Engineer: The target is the gamma-glutamylcyclotransferase AIG2-like domain-containing protein from Deferribacter, and its sequence is: MLIDKLFVYGLLKKGYPNYSLIEPYIITSIDAYTFGSLYMINDKHPAYIKSGNNKIEGTLYFISNTKIIFKILDYIEQGYKREVTTVYDKDNNEYLAWIYTYLGNLKDAKLLPEGKFTKKYL
The starting binder is a nanobody, numbered sequentially along the chain: QVQLQESGGGLVQAGGSLRLSCAVSGSTSSIVLIGWYRQAPGKQREFVASILGNGELVYRDSVKGRFTISRDNAKNTVYLQMNSLKPEDTAVYYCNAGANHPVLARVLINYWGQGTQVTVSS

Backbone model:
Amino acid sequence: MLIDKLFVYGLLKKGYPNYSLIEPYIITSIDAYTFGSLYMINDKHPAYIKSGNNKIEGTLYFISNTKIIFKILDYIEQGYKREVTTVYDKDNNEYLAWIYTYLGNLKDAKLLPEGKFTKKYL
Amino acid sequence: QVQLQESGGGLVQAGGSLRLSCAVSGSTSSIVLIGWYRQAPGKQREFVASILGNGELVYRDSVKGRFTISRDNAKNTVYLQMNSLKPEDTAVYYCNAGANHPVLARVLINYWGQGTQVTVSS
Repeated sequence: MLIDKLFVYGLLKKGYPNYSLIEPYIITSIDAYTFGSLYMINDKHPAYIKSGNNKIEGTLYFISNTKIIFKILDYIEQGYKREVTTVYDKDNNEYLAWIYTYLGNLKDAKLLPEGKFTKKYL
Repeated sequence: QVQLQESGGGLVQAGGSLRLSCAVSGSTSSIVLIGWYRQAPGKQREFVASILGNGELVYRDSVKGRFTISRDNAKNTVYLQMNSLKPEDTAVYYCNAGANHPVLARVLINYWGQGTQVTVSS
């Protein structure tokens, strides 16, 4: 099954520092959410963990040339695993999408209870 | 800072070859990927080829076997050897680099050259 959707919750969001890396591949985007837990690692970068029931806000990208961009992103997102999850739009329509799940330890991580990474953390 | 300067573009007949060069200067050790994109009039900029920091080469399917990306570290130059050129390869070719931000973890700074025109006549 080809999955041509990517849910982003951090630096790849539009208006965030790494957006330009993915922008040539974006067909369209919508606001979306998924469930789990969102942390800040060392006050520097966000980390999604699949366990938990917090609403995690982000962007669902519909992307082209998935083989190319995921090879690049998998290289860039060291310490993360790309896996499939269910995401929802504002009307609760379901989509299957890729997400980068953090693989490191949470020893010094701080939970983001609102489930939302914003520019204030930059 | 990183600066990118393309050269080697021009007019060539179908079936011909060109070698594009991207001279890289500035904080070159911060670069974690470098490559080529192209844009034809009225079209979205599209990926051509890249060298990842681990040495892996990535190509757009339509150029595999015809184009070769390479790097000369002594000259700080990235090359795109383009063989068996077709009219559909006509575009402005841009060198692109992603570099580690000197302070912010996991932030990449995206750099673009000014572009070099490649025109393939039938």

Analyst: All structures and binding outcomes here are computed, the outcomes being estimates drawn from modelled interfaces, and none has been measured.

Engineer: Had arginine been chosen in place of Leu104, in CDR3, would the binder be expected to hold the target more firmly?

Analyst: Yes, more firmly by prediction, so this candidate becomes the running best. Leu104 makes no steady contact with the target, whereas Arg104 packs against the target's Leu122. The binder's Val107 loses its contact with the target's Leu11 along the way. Arginine's greater length probably lets it reach a surface that leucine misses.

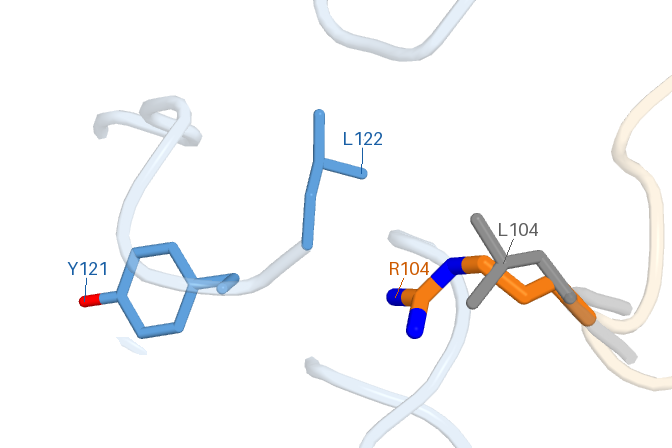
Arginine in place of Leu104, near the target's Tyr121 and Leu122, with the old side chain gray, the new one orange and the target's residues blue. In every panel, a dashed line is a polar contact in that particular model; some don't hold up in repeat predictions, and the text doesn't count them.

Engineer: Next is a double swap in CDR2: methionine in place of Leu52 and alanine in place of Asn54. Does it make a better binder?

Analyst: No, a worse one is predicted, and the running best stays. Leu52 and Asn54 both pack on the target's Tyr75. Met52 shifts to the target's Lys71 and Ile72, and Ala54 touches nothing steadily. The binder's Glu56 also stops packing on Lys71, though its Tyr37 gains a contact with the target's Tyr25. Losing both side chains from Tyr75 may be what costs the design, but the two swaps can't be separated.

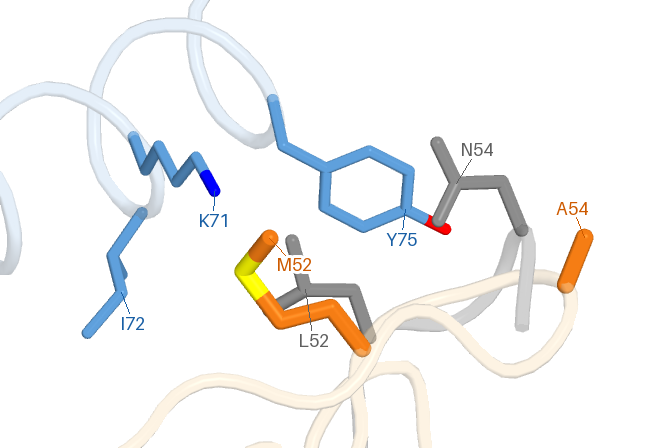
Methionine in place of Leu52 and alanine in place of Asn54, with the target's Lys71, Ile72 and Tyr75.

Engineer: Consider phenylalanine in place of Leu52 together with histidine in place of Tyr59, also in CDR2. Is that likely to hurt the interaction with the target?

Analyst: No, the predicted interaction stays about the same, so nothing is carried forward. Phe52 keeps leucine's contact with the target's Tyr75 and adds Lys71 and Ile72. Tyr59 has only a marginal contact with the target's Ile68, and His59 has none. The backbone of the binder's Asn54 gains a hydrogen bond to Tyr75. An aromatic side chain appears to suit position 52 about as well as leucine, at least in this pairing.

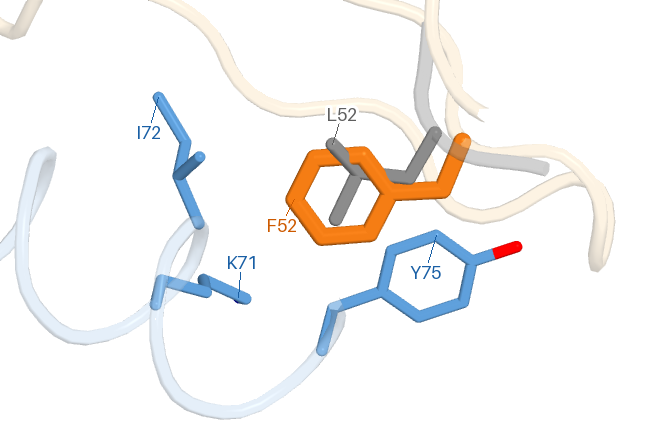
Phenylalanine in place of Leu52, with the target's Lys71, Ile72 and Tyr75.

Engineer: True or false: serine in place of Arg104, the CDR3 residue now in the running best, strengthens binding.

Analyst: False; binding is predicted to get weaker, and Arg104 stays. Arg104 packs on the target's Leu122, while Ser104 has no steady contact. A salt bridge between the binder's Asp61 and the target's Lys67 disappears as well. Serine is probably too short to replace what arginine does here.

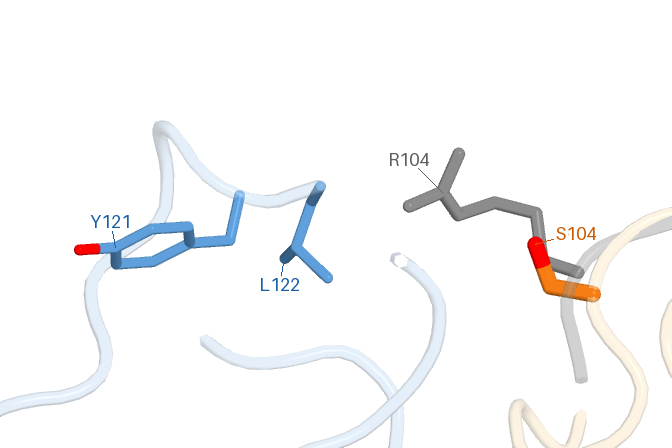
Serine in place of Arg104, with the target's Tyr121 and Leu122.

Engineer: Is tryptophan in place of Arg106, further along CDR3, worth pursuing for binding?

Analyst: No, it is predicted to bind worse, and the running best is unchanged. Arg106 does several jobs: its backbone hydrogen-bonds to the target's Asn18, its side chain hydrogen-bonds to the backbone of Gln78, and it packs on His45 and Tyr80. Trp106 keeps only His45 from that set, adding packing on the target's Lys44 and a hydrogen bond to that residue's backbone. The binder's Ala105 loses its own contact with Lys44. Tryptophan's bulk probably can't stand in for arginine's long, charged side chain.

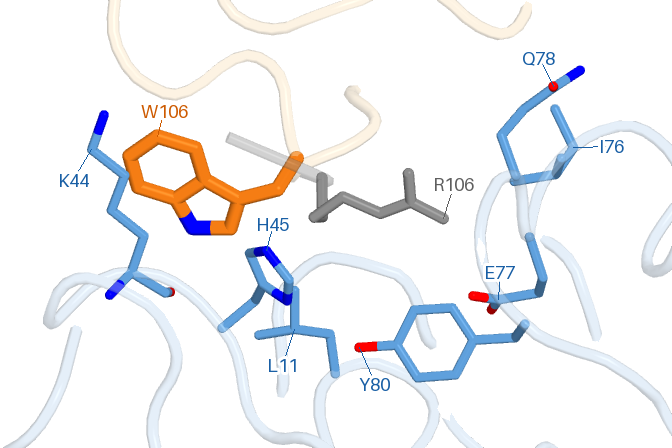
Tryptophan in place of Arg106, with the target's Leu11, Lys44, His45, Ile76, Glu77, Gln78 and Tyr80.

Engineer: Now two swaps together: isoleucine in place of Val58 in CDR2, and leucine in place of Asn110 in CDR3. True or false: with both, the binder no longer binds the target as well as the running best.

Analyst: False; it is predicted to bind better, and both swaps are carried forward. Ile58 packs on the target's Ile68 and Lys71, just as valine does. Leu110 gives up asparagine's hydrogen bond to the target's Ser20 but still packs there and adds Leu21. The binder's Glu56 loses its packing on Lys71. Extra greasy surface may explain the gain, but this candidate can't say which swap supplies it.

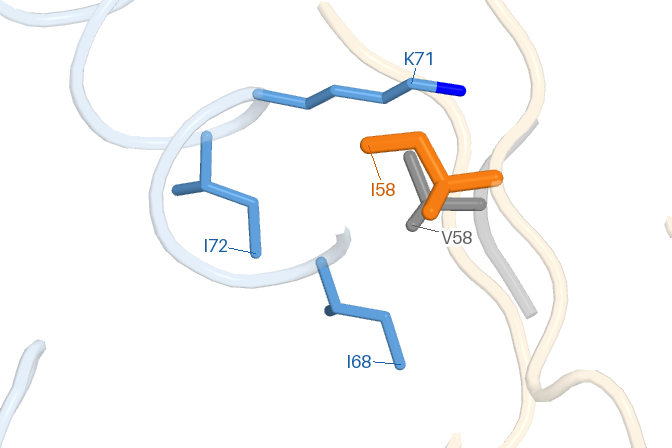
Isoleucine in place of Val58, with the target's Ile68, Lys71 and Ile72.

Engineer: Had glutamate been chosen in place of Leu110, would the binder be expected to hold on more firmly?

Analyst: No, about as firmly as before, by prediction, so Leu110 stays. Glu110 hydrogen-bonds to the target's Ser20 and still packs on it, but loses Leu21. The binder's Leu33 also loses its contact with the target's Ile76. The new polar contact may roughly offset the lost greasy ones.

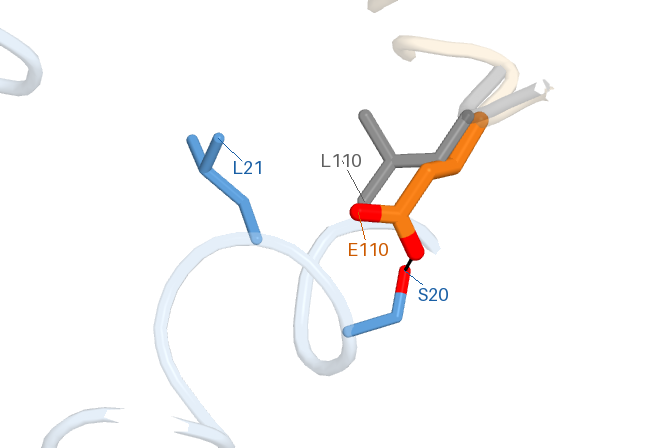
Glutamate in place of Leu110, with the target's Ser20 and Leu21.

Engineer: Back in CDR2, does phenylalanine in place of Asn54 make this a better binder?

Analyst: No, the prediction is a worse one, and Asn54 stays. Both asparagine and phenylalanine pack on the target's Tyr75, and no other contact changes. The contacts therefore don't explain the loss.

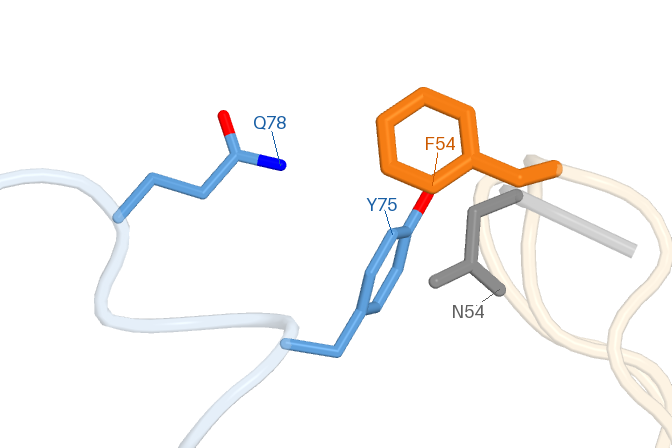
Phenylalanine in place of Asn54, with the target's Tyr75 and Gln78.

Engineer: What about its neighbour: is tyrosine in place of Gly53 likely to hurt the interaction?

Analyst: No, it is predicted to stay about the same, and the running best stands. The backbone at position 53 hydrogen-bonds to the target's Tyr75 with either residue. The binder's Val32, in CDR1, gains packing and a backbone hydrogen bond to that same tyrosine. Tyrosine's large side chain makes no steady contact of its own, which may be why the swap adds so little.

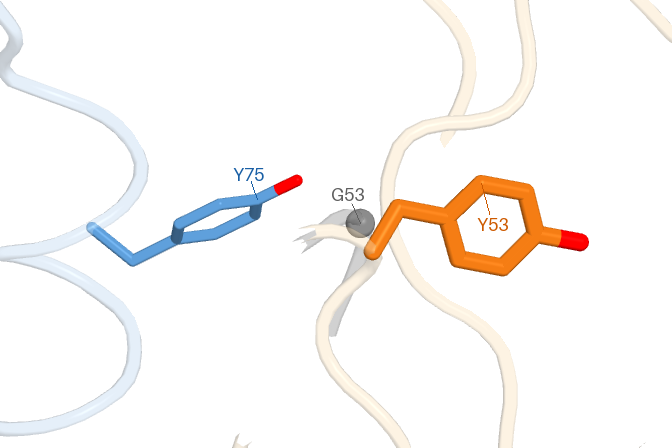
Tyrosine in place of Gly53, with the target's Tyr75.

Engineer: True or false: glutamine in place of Leu33, in CDR1, strengthens binding.

Analyst: False; binding is predicted to weaken, so Leu33 stays. Leu33 packs on the target's Ile76, and Gln33 has no steady contact. The backbone hydrogen bond to the target's Tyr75 merely moves from the binder's Gly53 to its Asn54. A polar glutamine is likely a poor partner for greasy Ile76.

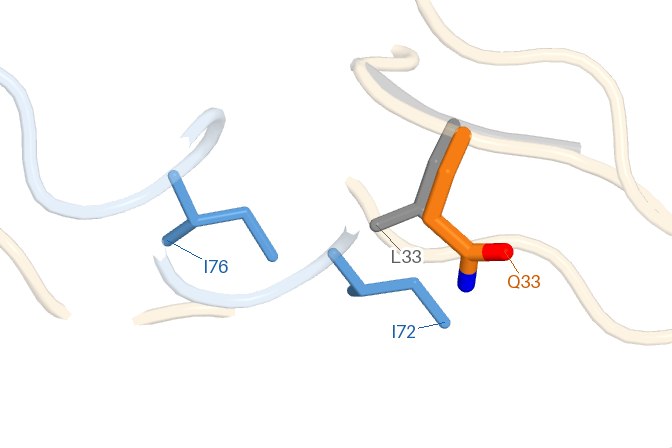
Glutamine in place of Leu33, with the target's Ile72 and Ile76.

Engineer: Is tyrosine in place of Gly98, at the start of CDR3, worth pursuing?

Analyst: Yes, it is predicted to bind better, and it joins the running best. Gly98 has no steady contact with the target. Tyr98 packs on the target's Ser20 and Leu21, and its side chain hydrogen-bonds to Ser20's backbone. It takes over from Leu110, which loses both residues. The binder's Val32 also gains the target's Ile76, and its Leu108 gains Asn18. Tyrosine probably works because it offers both an aromatic face and a polar group.

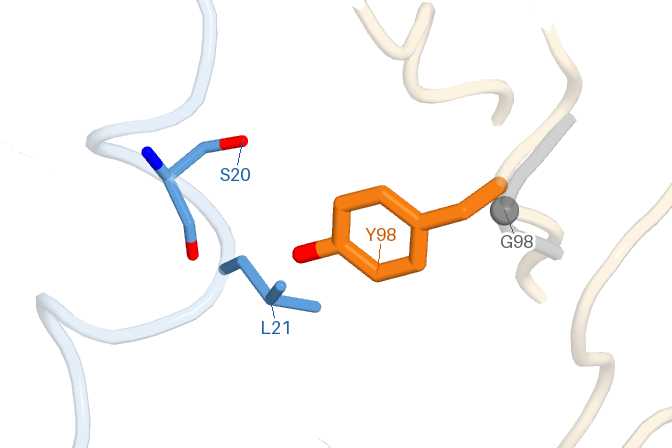
Tyrosine in place of Gly98, with the target's Ser20 and Leu21.

Engineer: Another CDR2 pair: arginine in place of Leu52 and histidine in place of Ile58. With these, does the binder no longer bind as well as the running best?

Analyst: True, it is predicted to bind far less well, and neither swap is kept. Leu52 packs on the target's Ile72 and Tyr75, and Ile58 on Ile68 and Lys71. The replacements can't be placed reliably in the predicted structure, so no new contacts can be read from it. Trading two greasy side chains for polar ones, with arginine's positive charge near Lys71, is a plausible cause. The share due to each swap is unknown.

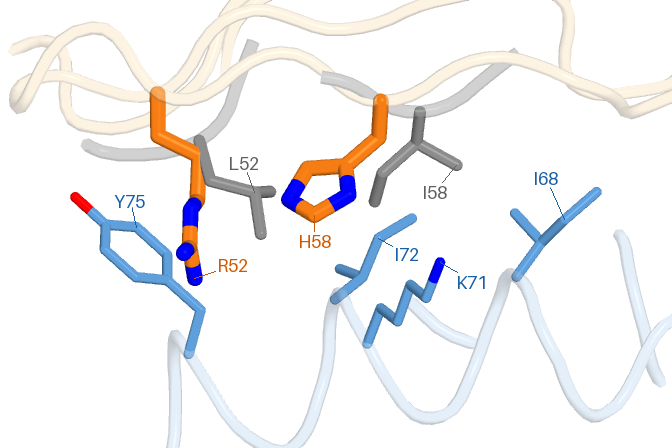
Arginine in place of Leu52 and histidine in place of Ile58, with the target's Ile68, Lys71, Ile72 and Tyr75.

Engineer: Had aspartate been chosen in place of His101, in CDR3, would the predicted grip be firmer?

Analyst: No, about the same, and His101 stays. Neither residue makes a steady contact with the target, which fits the lack of effect.

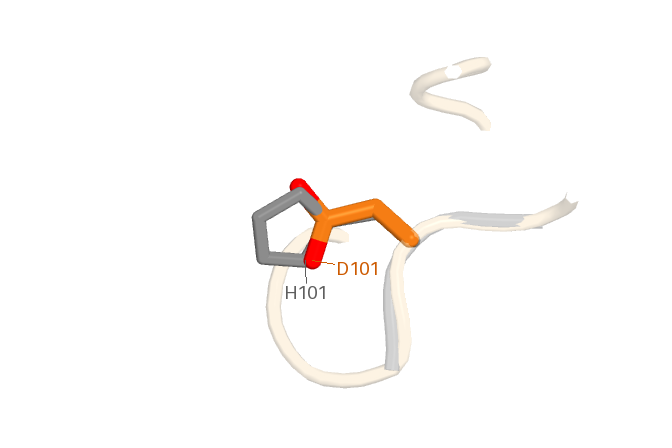
Aspartate in place of His101, with no target residue close enough to be drawn.

Engineer: Does aspartate in place of Asn54 make a better binder?

Analyst: No, it's predicted to be no different, so asparagine stays. Both pack on the target's Tyr75. The two side chains are nearly the same size, and the added negative charge seems to bring no benefit.

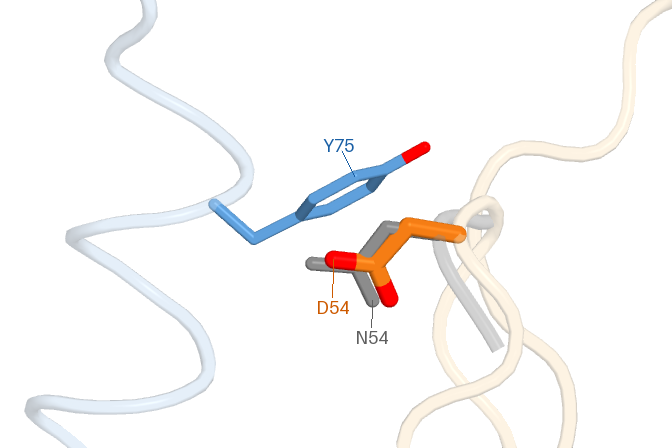
Aspartate in place of Asn54, with the target's Tyr75.

Engineer: And valine in place of Ile58: is that likely to hurt the interaction?

Analyst: No, it probably stays about the same, by prediction, and Ile58 remains. Valine packs on the same target residues, Ile68 and Lys71, and the binder's Glu56 regains packing on Lys71. The two side chains are similar enough that either seems to serve.

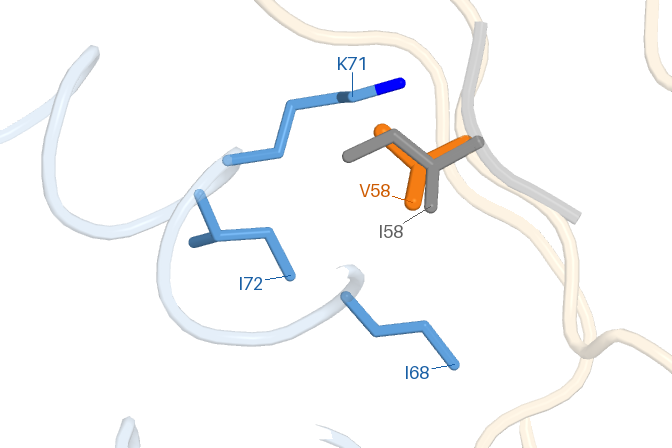
Valine in place of Ile58, with the target's Ile68, Lys71 and Ile72.

Engineer: Which design is the overall best, then?

Analyst: The one carrying Arg104, Ile58, Leu110 and Tyr98, predicted to bind far better than the starting nanobody: QVQLQESGGGLVQAGGSLRLSCAVSGSTSSIVLIGWYRQAPGKQREFVASILGNGELIYRDSVKGRFTISRDNAKNTVYLQMNSLKPEDTAVYYCNAYANHPVRARVLILYWGQGTQVTVSS

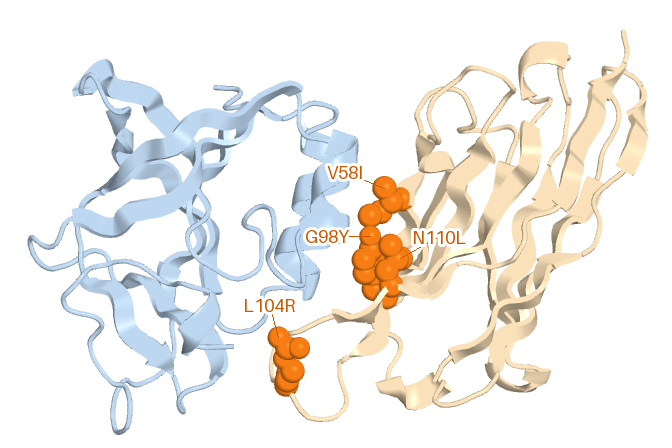
The whole final complex, with the target pale blue, the binder pale orange and the side chains that differ from the start as orange spheres.

Engineer: What does this target want from a binder?

Analyst: The predictions favor greasy side chains against the target's helical surface around Ile68, Ile72, Tyr75 and Ile76. Position 33 wants leucine rather than glutamine. Position 58 accepts isoleucine or valine. Position 52 suits leucine, with phenylalanine comparable in a pair; arginine at 52 and histidine at 58 are best avoided together, though their separate costs are unknown.

At position 54, asparagine or aspartate is favored over phenylalanine, and alanine fared poorly alongside Met52. Glu56 forms a salt bridge with the target's Lys71 and is worth keeping, though no swap tests it.

In CDR3, Tyr98 covers the target's Ser20 and Leu21. Leu110 arrived in a favorable pair, but its own share is unproven, and glutamate did as well there before Tyr98 was present. Arg106 should stay, since its backbone and side chain both engage the target. Position 104 favors arginine over leucine or serine, although its contact with Leu122 is no longer steady in the final complex. Positions 53 and 101 tolerate the changes tried, so they offer little leverage.